Client: The target is a LysM domain-containing protein, and the site mixes aromatic and aliphatic side chains with charged groups and loop backbone. How does a minibinder cover the greasy parts while satisfying the polar ones?

The target sequence is: MGNYIVADGDNLWSISGQGSVYGNPYQWPLIFKNNSSKIKDADLIYPGQTFDIPKASDAEIAAAVEHAKTRGAWVIGEVEASDLNYLAQ

The starting binder is: QLKILKKNEISFDISVDGKEYGVKLERVVFEDDSALVFTLTDKDKGGGTRTNTFKPEEADEFYKAIGMTEEEVFSKEYAEKLKEKVAEFLKNQ

This is the structural model for those sequences.
């Protein structure tokens, strides 16, 4: 995998969903975890940021998909506690 | 690869408390799942794009909170109502 430069209107969900990236939007936590020094809130990214797109084991993919499907996302503007727990794993 | 079976989207600009935002709502349907993706772009210099992804039950709560049905949200007929309701929703966050 290589680098991804965030374009206007991009979010981790849409980036992960691109065929050239993972082809699966639910794998976005892989990008979040690998770039956690640049991404303090999984729900907030900026055009012009450069993210490394990691290769991941089946276990890492399964954990990422599980997190994406079970995390809370209702409160806009707050860092989700479940994201912090995911990063620690 | 996860195949998208259906996708609806609507985009618009709003002003909330003097701040300008771009809003995008996307309803994405997969074979065994669906999501509502809410994207908010801060139009001020140096602003970023914030996204929340709602699973079906969270999407239902969002529609209830803004007082609109899914059909209304993705209909051009109700676009002005949607802009008002989203602006109100964001102000009350």
């Amino acid at each position: 995998m290589g680098n991804y430069i965030v374009a206007d209107g991009d979010n981790l969900w849409s980036i992960s969903g691109q065929g050239s990236v993972y082809g699966n939007p639910y794998q976005w936590p892989l990008i979040f975890k690998n770039n956690s020094s640049k991404i303090k809130d999984a729900d907030l990214i900026y055009p012009g940021q450069t993210f490394d797109i990691p290769k991941a084991s089946d276990a890492e993919i399964a954990a990422a998909v599980e997190h994406a499907k079970t995390r809370g996302a209702w409160v806009i503007g707050e860092v989700e506690a479940s994201d912090l727990n995911y990063l620690a794993q | 690869q996860l195949k998208i079976l259906k996708k609806n989207e609507i985009s618009f600009d709003i002003s909330v408390d003097g701040k300008e935002y771009g809003v995008k709502l996307e309803r994405v349907v997969f074979e065994d799942d669906s999501a509502l993706v809410f994207t908010l772009t801060d139009k001020d210099k140096g602003g970023g794009t914030r996204t929340n992804t709602f699973k079906p039950e969270e999407a239902d709560e969002f529609y209830k909170a803004i007082g609109m049905t899914e059909e209304e949200v993705f209909s051009k007929e109700y676009a002005e109502k949607l802009k008002e309701k989203v602006a109100e929703f964001l102000k009350n966050q």

Consultant: It starts by hydrogen bonding its fourth strand to the backbone of target D43 and I45, with other side chains meeting target W13, Y26 and W74. Every structure and effect discussed here is predicted, with no binding measurements involved. Each round is compared with the parent sequence, the best design so far, and its mutations carry forward only if they improve on it.

Client: What do V37I and N52R do?

Consultant: The predicted effect is neutral. In the third strand, isoleucine rests against target W13 as valine does. In the fourth, arginine trades the asparagine's hydrogen bond to the backbone of target A73 for contact with target W74. Binder D33 also loses its hydrogen bond to target Y26.

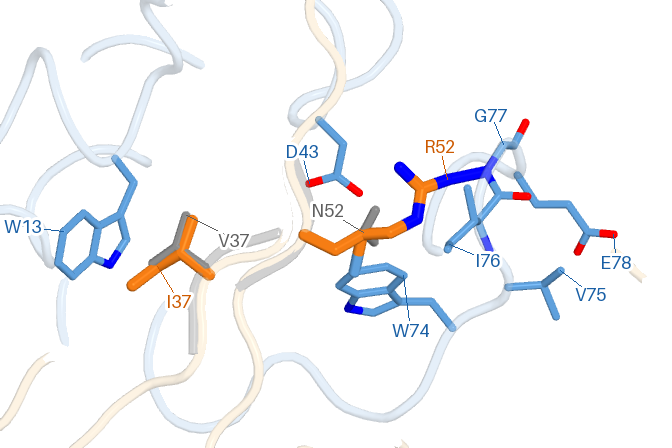
N52R and V37I near target W13 and W74, with old side chains gray, new ones orange and target residues blue. Dashes in these pictures mark polar contacts in a single prediction; a bond that most other predictions lack is treated as absent in the text.

Client: And F30P with E61Q?

Consultant: The pair is disfavored by the calculation. In the parent sequence, loop residue F30 covers target W13, P25 and Y26, while E61 in the first helix meets target W74. The mutant cannot be placed reliably, so blaming the missing aromatic ring is only an inference.

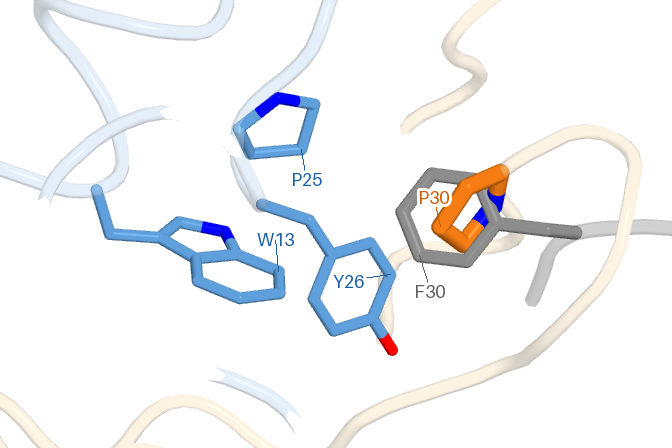
F30P beside target W13, P25 and Y26.

Client: What about T39Q and N52K?

Consultant: This design is predicted to bind more tightly and becomes the parent sequence. Glutamine keeps the third strand's hydrogen bond to target N11. Lysine gives up the bond to target A73 but forms salt bridges with target D43 and E80 and lies along target W74 and I76. That charge pairing probably outweighs repulsion from nearby target R71, though the mutations are not separated.

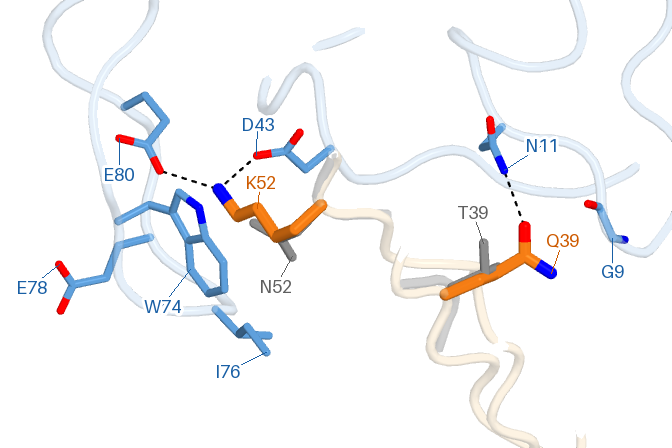
N52K and T39Q with target N11, D43, W74, I76 and E80.

Client: How do L2A and K52N fare?

Consultant: They are predicted to destabilize the complex. Near the binder's N terminus, L2 makes a backbone hydrogen bond with target G23 and covers target N24, P25 and Y26; alanine reaches only N24. Asparagine at 52 loses the salt bridges and just grazes target A73. Either loss could be responsible.

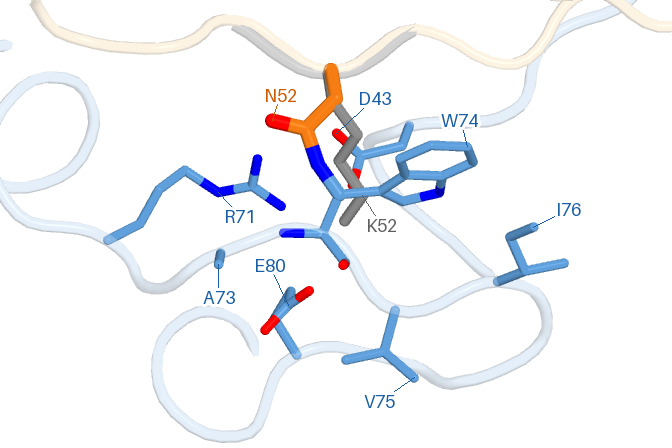
K52N among target D43, R71, A73 and E80.

Client: Suppose the mutations are L2M and F54D?

Consultant: Predicted binding is essentially unchanged. Methionine retains the leucine's contacts apart from target P25, suggesting that another long nonpolar chain can serve. Aspartate in the fourth strand still meets target W74, as the phenylalanine does. Binder K52 loses its bridge to target D43 but gains a hydrogen bond to the backbone of target G72.

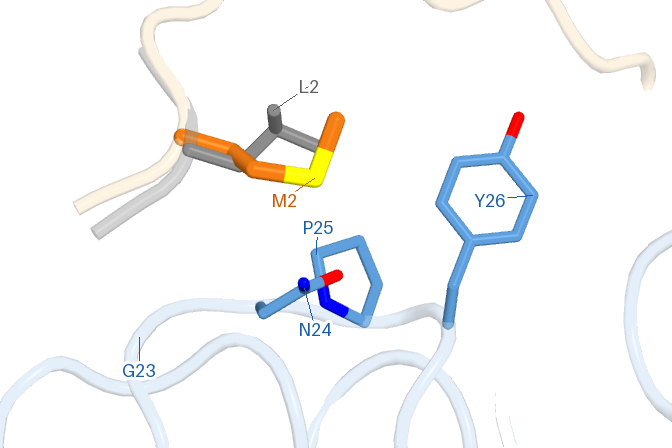
L2M alongside target G23, N24, P25 and Y26.

Client: What happens with G48V and K55V?

Consultant: The calculation shows no clear preference. Both loop positions go from glancing to closer contact, V48 with target L44 and Y46, and V55 with target K69. Hydrogen bonds from binder Q39 to target N11 and binder T49 to target I45 disappear, perhaps cancelling the added packing.

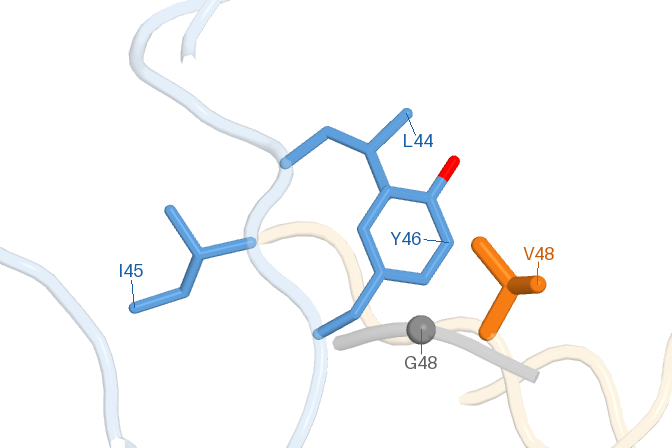
G48V next to target L44, I45 and Y46.

Client: And L2E together with K52I?

Consultant: That design is predicted to bind far more weakly. Glutamate pairs with target K69 but loses the backbone bond to target G23. Isoleucine touches target W74 and has no charge to offer target D43 or E80. The new salt bridge apparently cannot repay those losses.

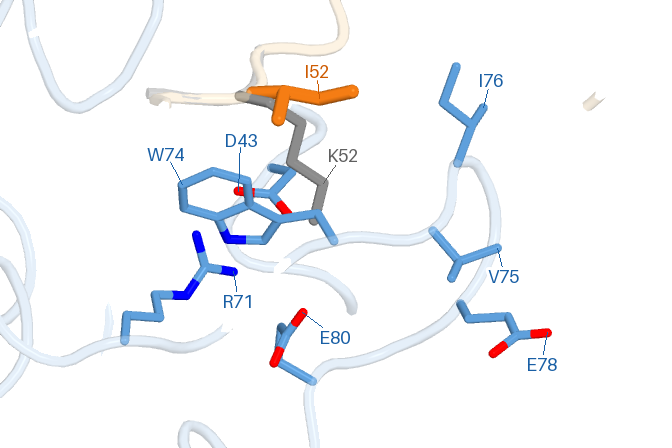
K52I with target D43, W74, I76 and E80.

Client: What do R50W and K55W bring?

Consultant: Their predicted effect is negative. Tryptophan at 55 contacts target Y26 and hydrogen bonds to the backbone of target A68 and K69. At 50, in the fourth strand, tryptophan keeps target L44 and adds target I76, but forfeits the arginine's salt bridge to target D41. Extra contact may be a poor exchange for that pairing.

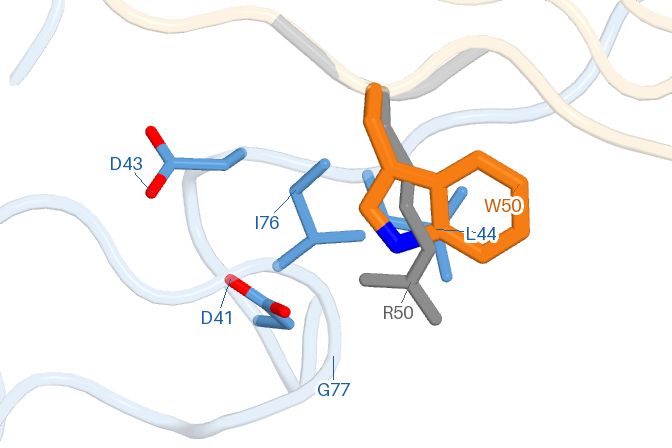
R50W near target D41, L44 and I76.

Client: How about G67A, T69S and K76E in the binder?

Consultant: They are predicted to stabilize the complex, and all enter the parent sequence. Unlike the threonine, loop residue S69 steadily touches target I76 and hydrogen bonds to its backbone. Binder A65 and F74 also close around that isoleucine. Binder positions 67 and 76, in the first and second helices, make no lasting target contact before or after. Alanine may steady its helix better than glycine, but the credit belongs to the group.

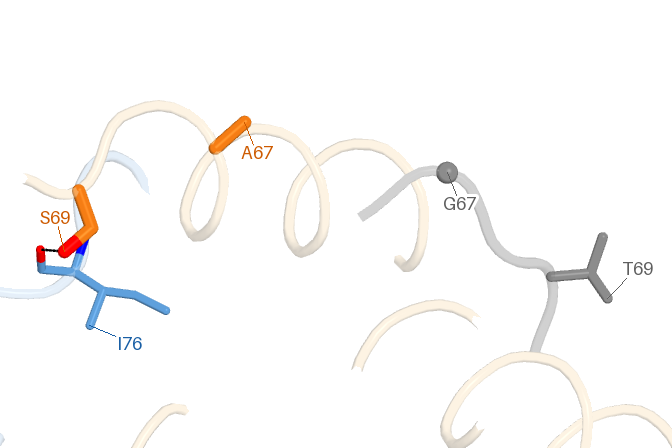
T69S and G67A with target I76, the old binder laid onto the new pose.

Client: What follows from G47D and R50Q?

Consultant: This round is strongly disfavored by the calculation. Glutamine stays against target L44 but loses the salt bridge to target D41, while loop position 47 only skims target Y46 either way. Binder K52, A65 and S69 also lose interactions with target I76. Making the binder more negative near target acids plausibly contributes.

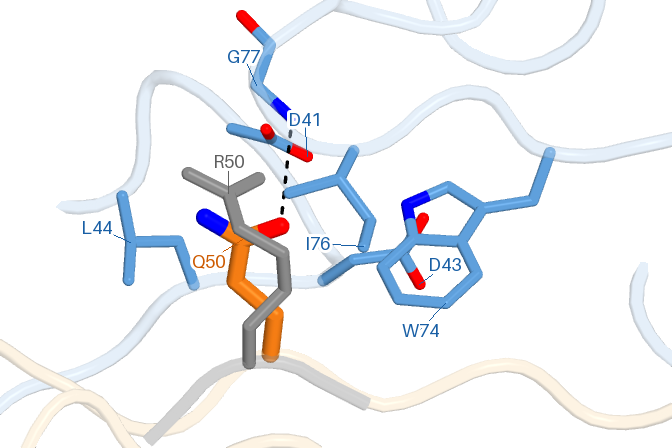
R50Q beside target D41, D43, L44 and I76.

Client: And F30L with E61R?

Consultant: Weaker binding is predicted. Leucine holds target Y26 but no longer reaches target W13 or P25. Arginine gains contact with target W74, which E61 does not steadily touch in this parent sequence. The broad phenylalanine ring seems better suited to spanning its patch, although arginine may share the blame.

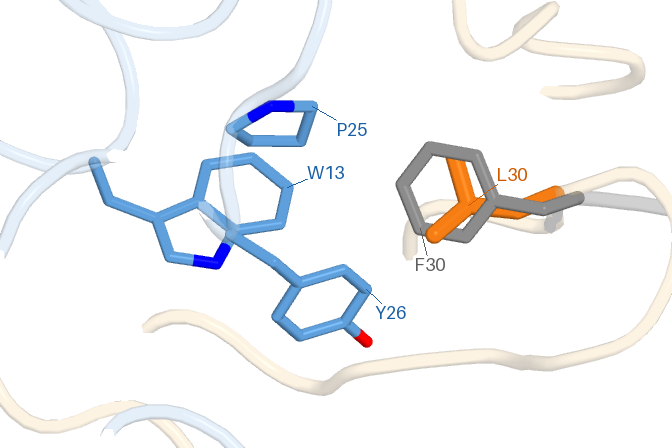
F30L with target W13, P25 and Y26.

Client: What about Q1M, L2K and F62W?

Consultant: The predicted effect is strongly negative. Position 1 still touches target G23. Lysine keeps the backbone bond there but brings a positive charge near target K69, a possible repulsion. In the first helix, tryptophan loses the phenylalanine's faint contact with target I76, and binder S69 and F74 lose interactions with that residue too.

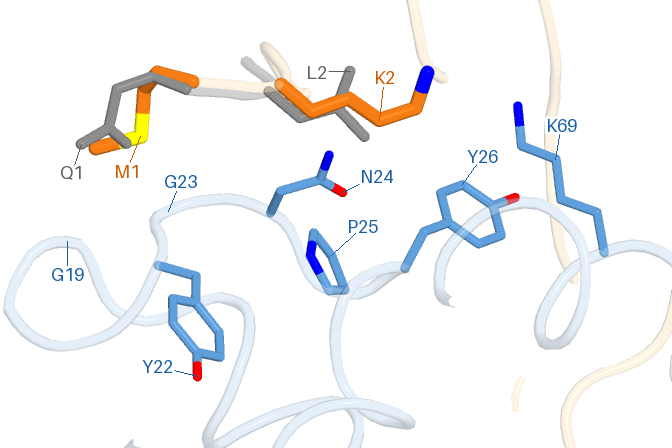
L2K and Q1M near target G23, N24, Y26 and K69.

Client: How does G48Y do alongside K52N?

Consultant: The calculation disfavors the combination. Tyrosine settles against target L44 and Y46, which glycine hardly reaches. Asparagine touches target A73 and W74 but loses the bridges to target D43 and E80, and the hold on target I76 loosens. Removing lysine accompanies a setback with different partner mutations, which suggests that it matters.

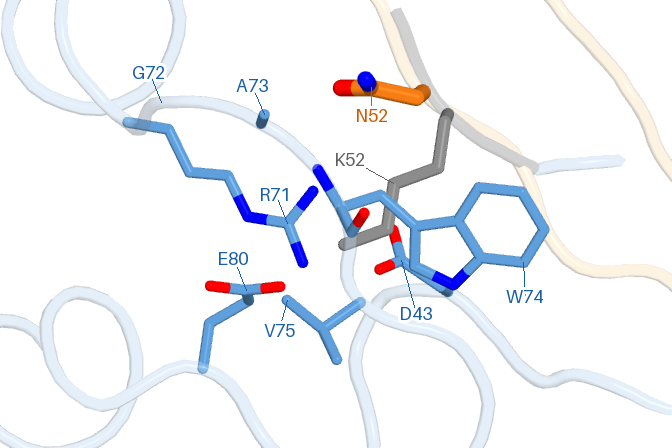
K52N with target D43, A73, W74 and E80.

Client: And R50L with I66L?

Consultant: The complex is predicted to be about equally stable, so the parent sequence stays. Leucine at 50 loses the bridge to target D41 but lies against target D43 and L44. In the first helix, L66 makes fuller contact with target I76. Either nonpolar packing can replace that bridge, or a gain at 66 masks its loss.

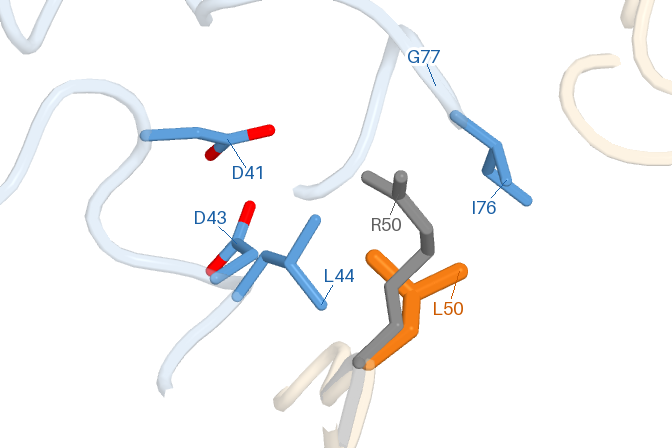
R50L among target D41, D43 and L44.

Client: What do L2S and F74V do?

Consultant: They are predicted to destabilize the complex greatly. Serine loses the bond to target G23 and merely brushes target N24. Valine, in a binder loop, loses the phenylalanine's contact with target I76, and interactions of binder K52, A65 and S69 with that residue also lapse. Shrinking both side chains probably uncovers nonpolar surface on separate patches.

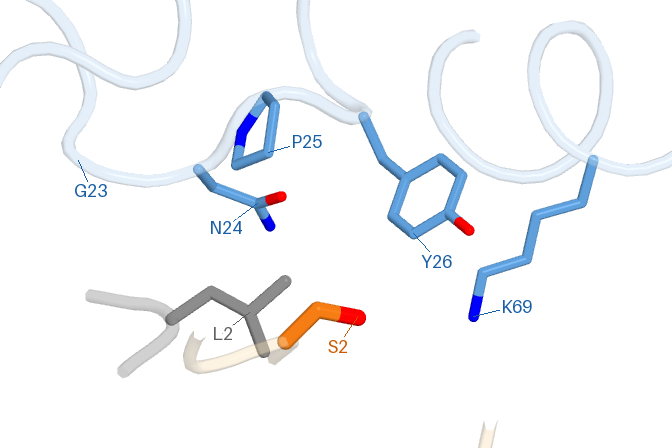
L2S beside target G23, N24, P25 and Y26.

Client: What of V28I, R50K and T53S?

Consultant: Much weaker binding is predicted, conservative as they look. Strand positions 28 and 53 both still meet target W13. Lysine keeps the positive charge yet loses the bridge to target D41 and scarcely reaches target L44, while binder L2 slips off target P25. Charge alone may be insufficient at 50, though the contacts do not fully explain so large a drop.

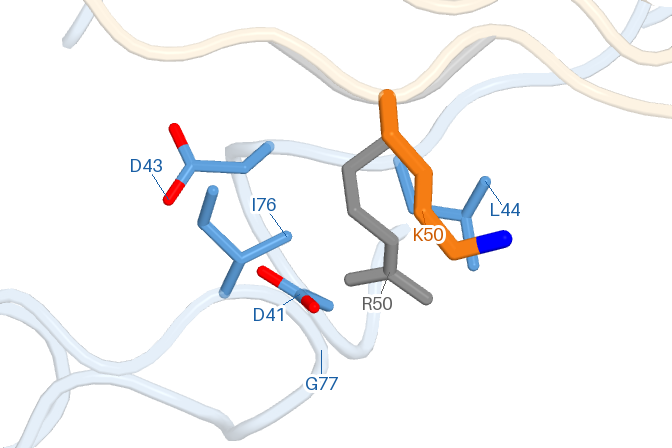
R50K near target D41, D43 and L44.

Client: And A35P with Y78F?

Consultant: These are favored by the calculation and carried forward. Proline rests against target W13, which alanine only grazes, and may also stiffen its loop. Position 78, in the second helix, has no persistent target contact with either ring. Binder T49 gains contact with target G9, and binder I66 with target I76. Each mutation's share remains unknown.

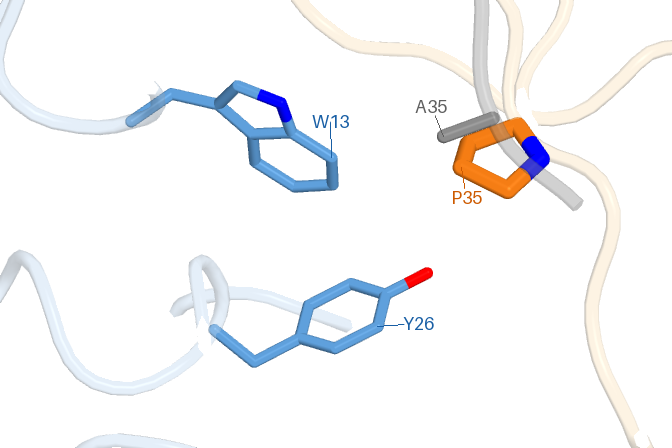
A35P with target W13 and Y26.

Client: Which design is best overall?

Consultant: The one carrying A35P, T39Q, N52K, G67A, T69S, K76E and Y78F. It is predicted to bind far more tightly than the start, with a confidently modelled interface.

Its sequence is: QLKILKKNEISFDISVDGKEYGVKLERVVFEDDSPLVFQLTDKDKGGGTRTKTFKPEEADEFYKAIAMSEEEVFSEEFAEKLKEKVAEFLKNQ

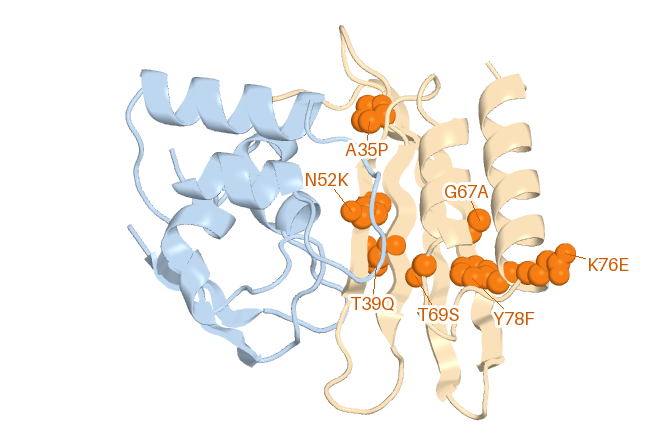
The final complex, with the target pale blue, the binder pale orange and side chains that differ from the start as orange spheres.

Client: So what does this target want from a binder?

Consultant: The predictions favor a strand whose T49 and T51 pair with the backbone of target I45 and D43, while binder Q39 hydrogen bonds to target N11. Side chain preferences are inferences, since the mutations come in groups. Lysine appears best at 52, reaching target D43 and E80; arginine there makes neither bridge. At 50, arginine suits target D41 and L44, though leucine is tolerated alongside I66L.

Around that strand, the predictions favor nonpolar cover: leucine or methionine at 2 by target N24 and Y26, phenylalanine at 30 across target W13, P25 and Y26, and P35 and V37 against target W13. Binder A65, I66 and F74 surround target I76, with binder S69 bonding to its backbone.

They argue against small or charged residues at 2, losing the ring at 30, asparagine or isoleucine at 52, and glutamine, lysine or tryptophan at 50. Added hydrophobic contact at 48 or 55 brings no net predicted gain in these combinations, and designs that loosen the cluster around target I76 are disfavored.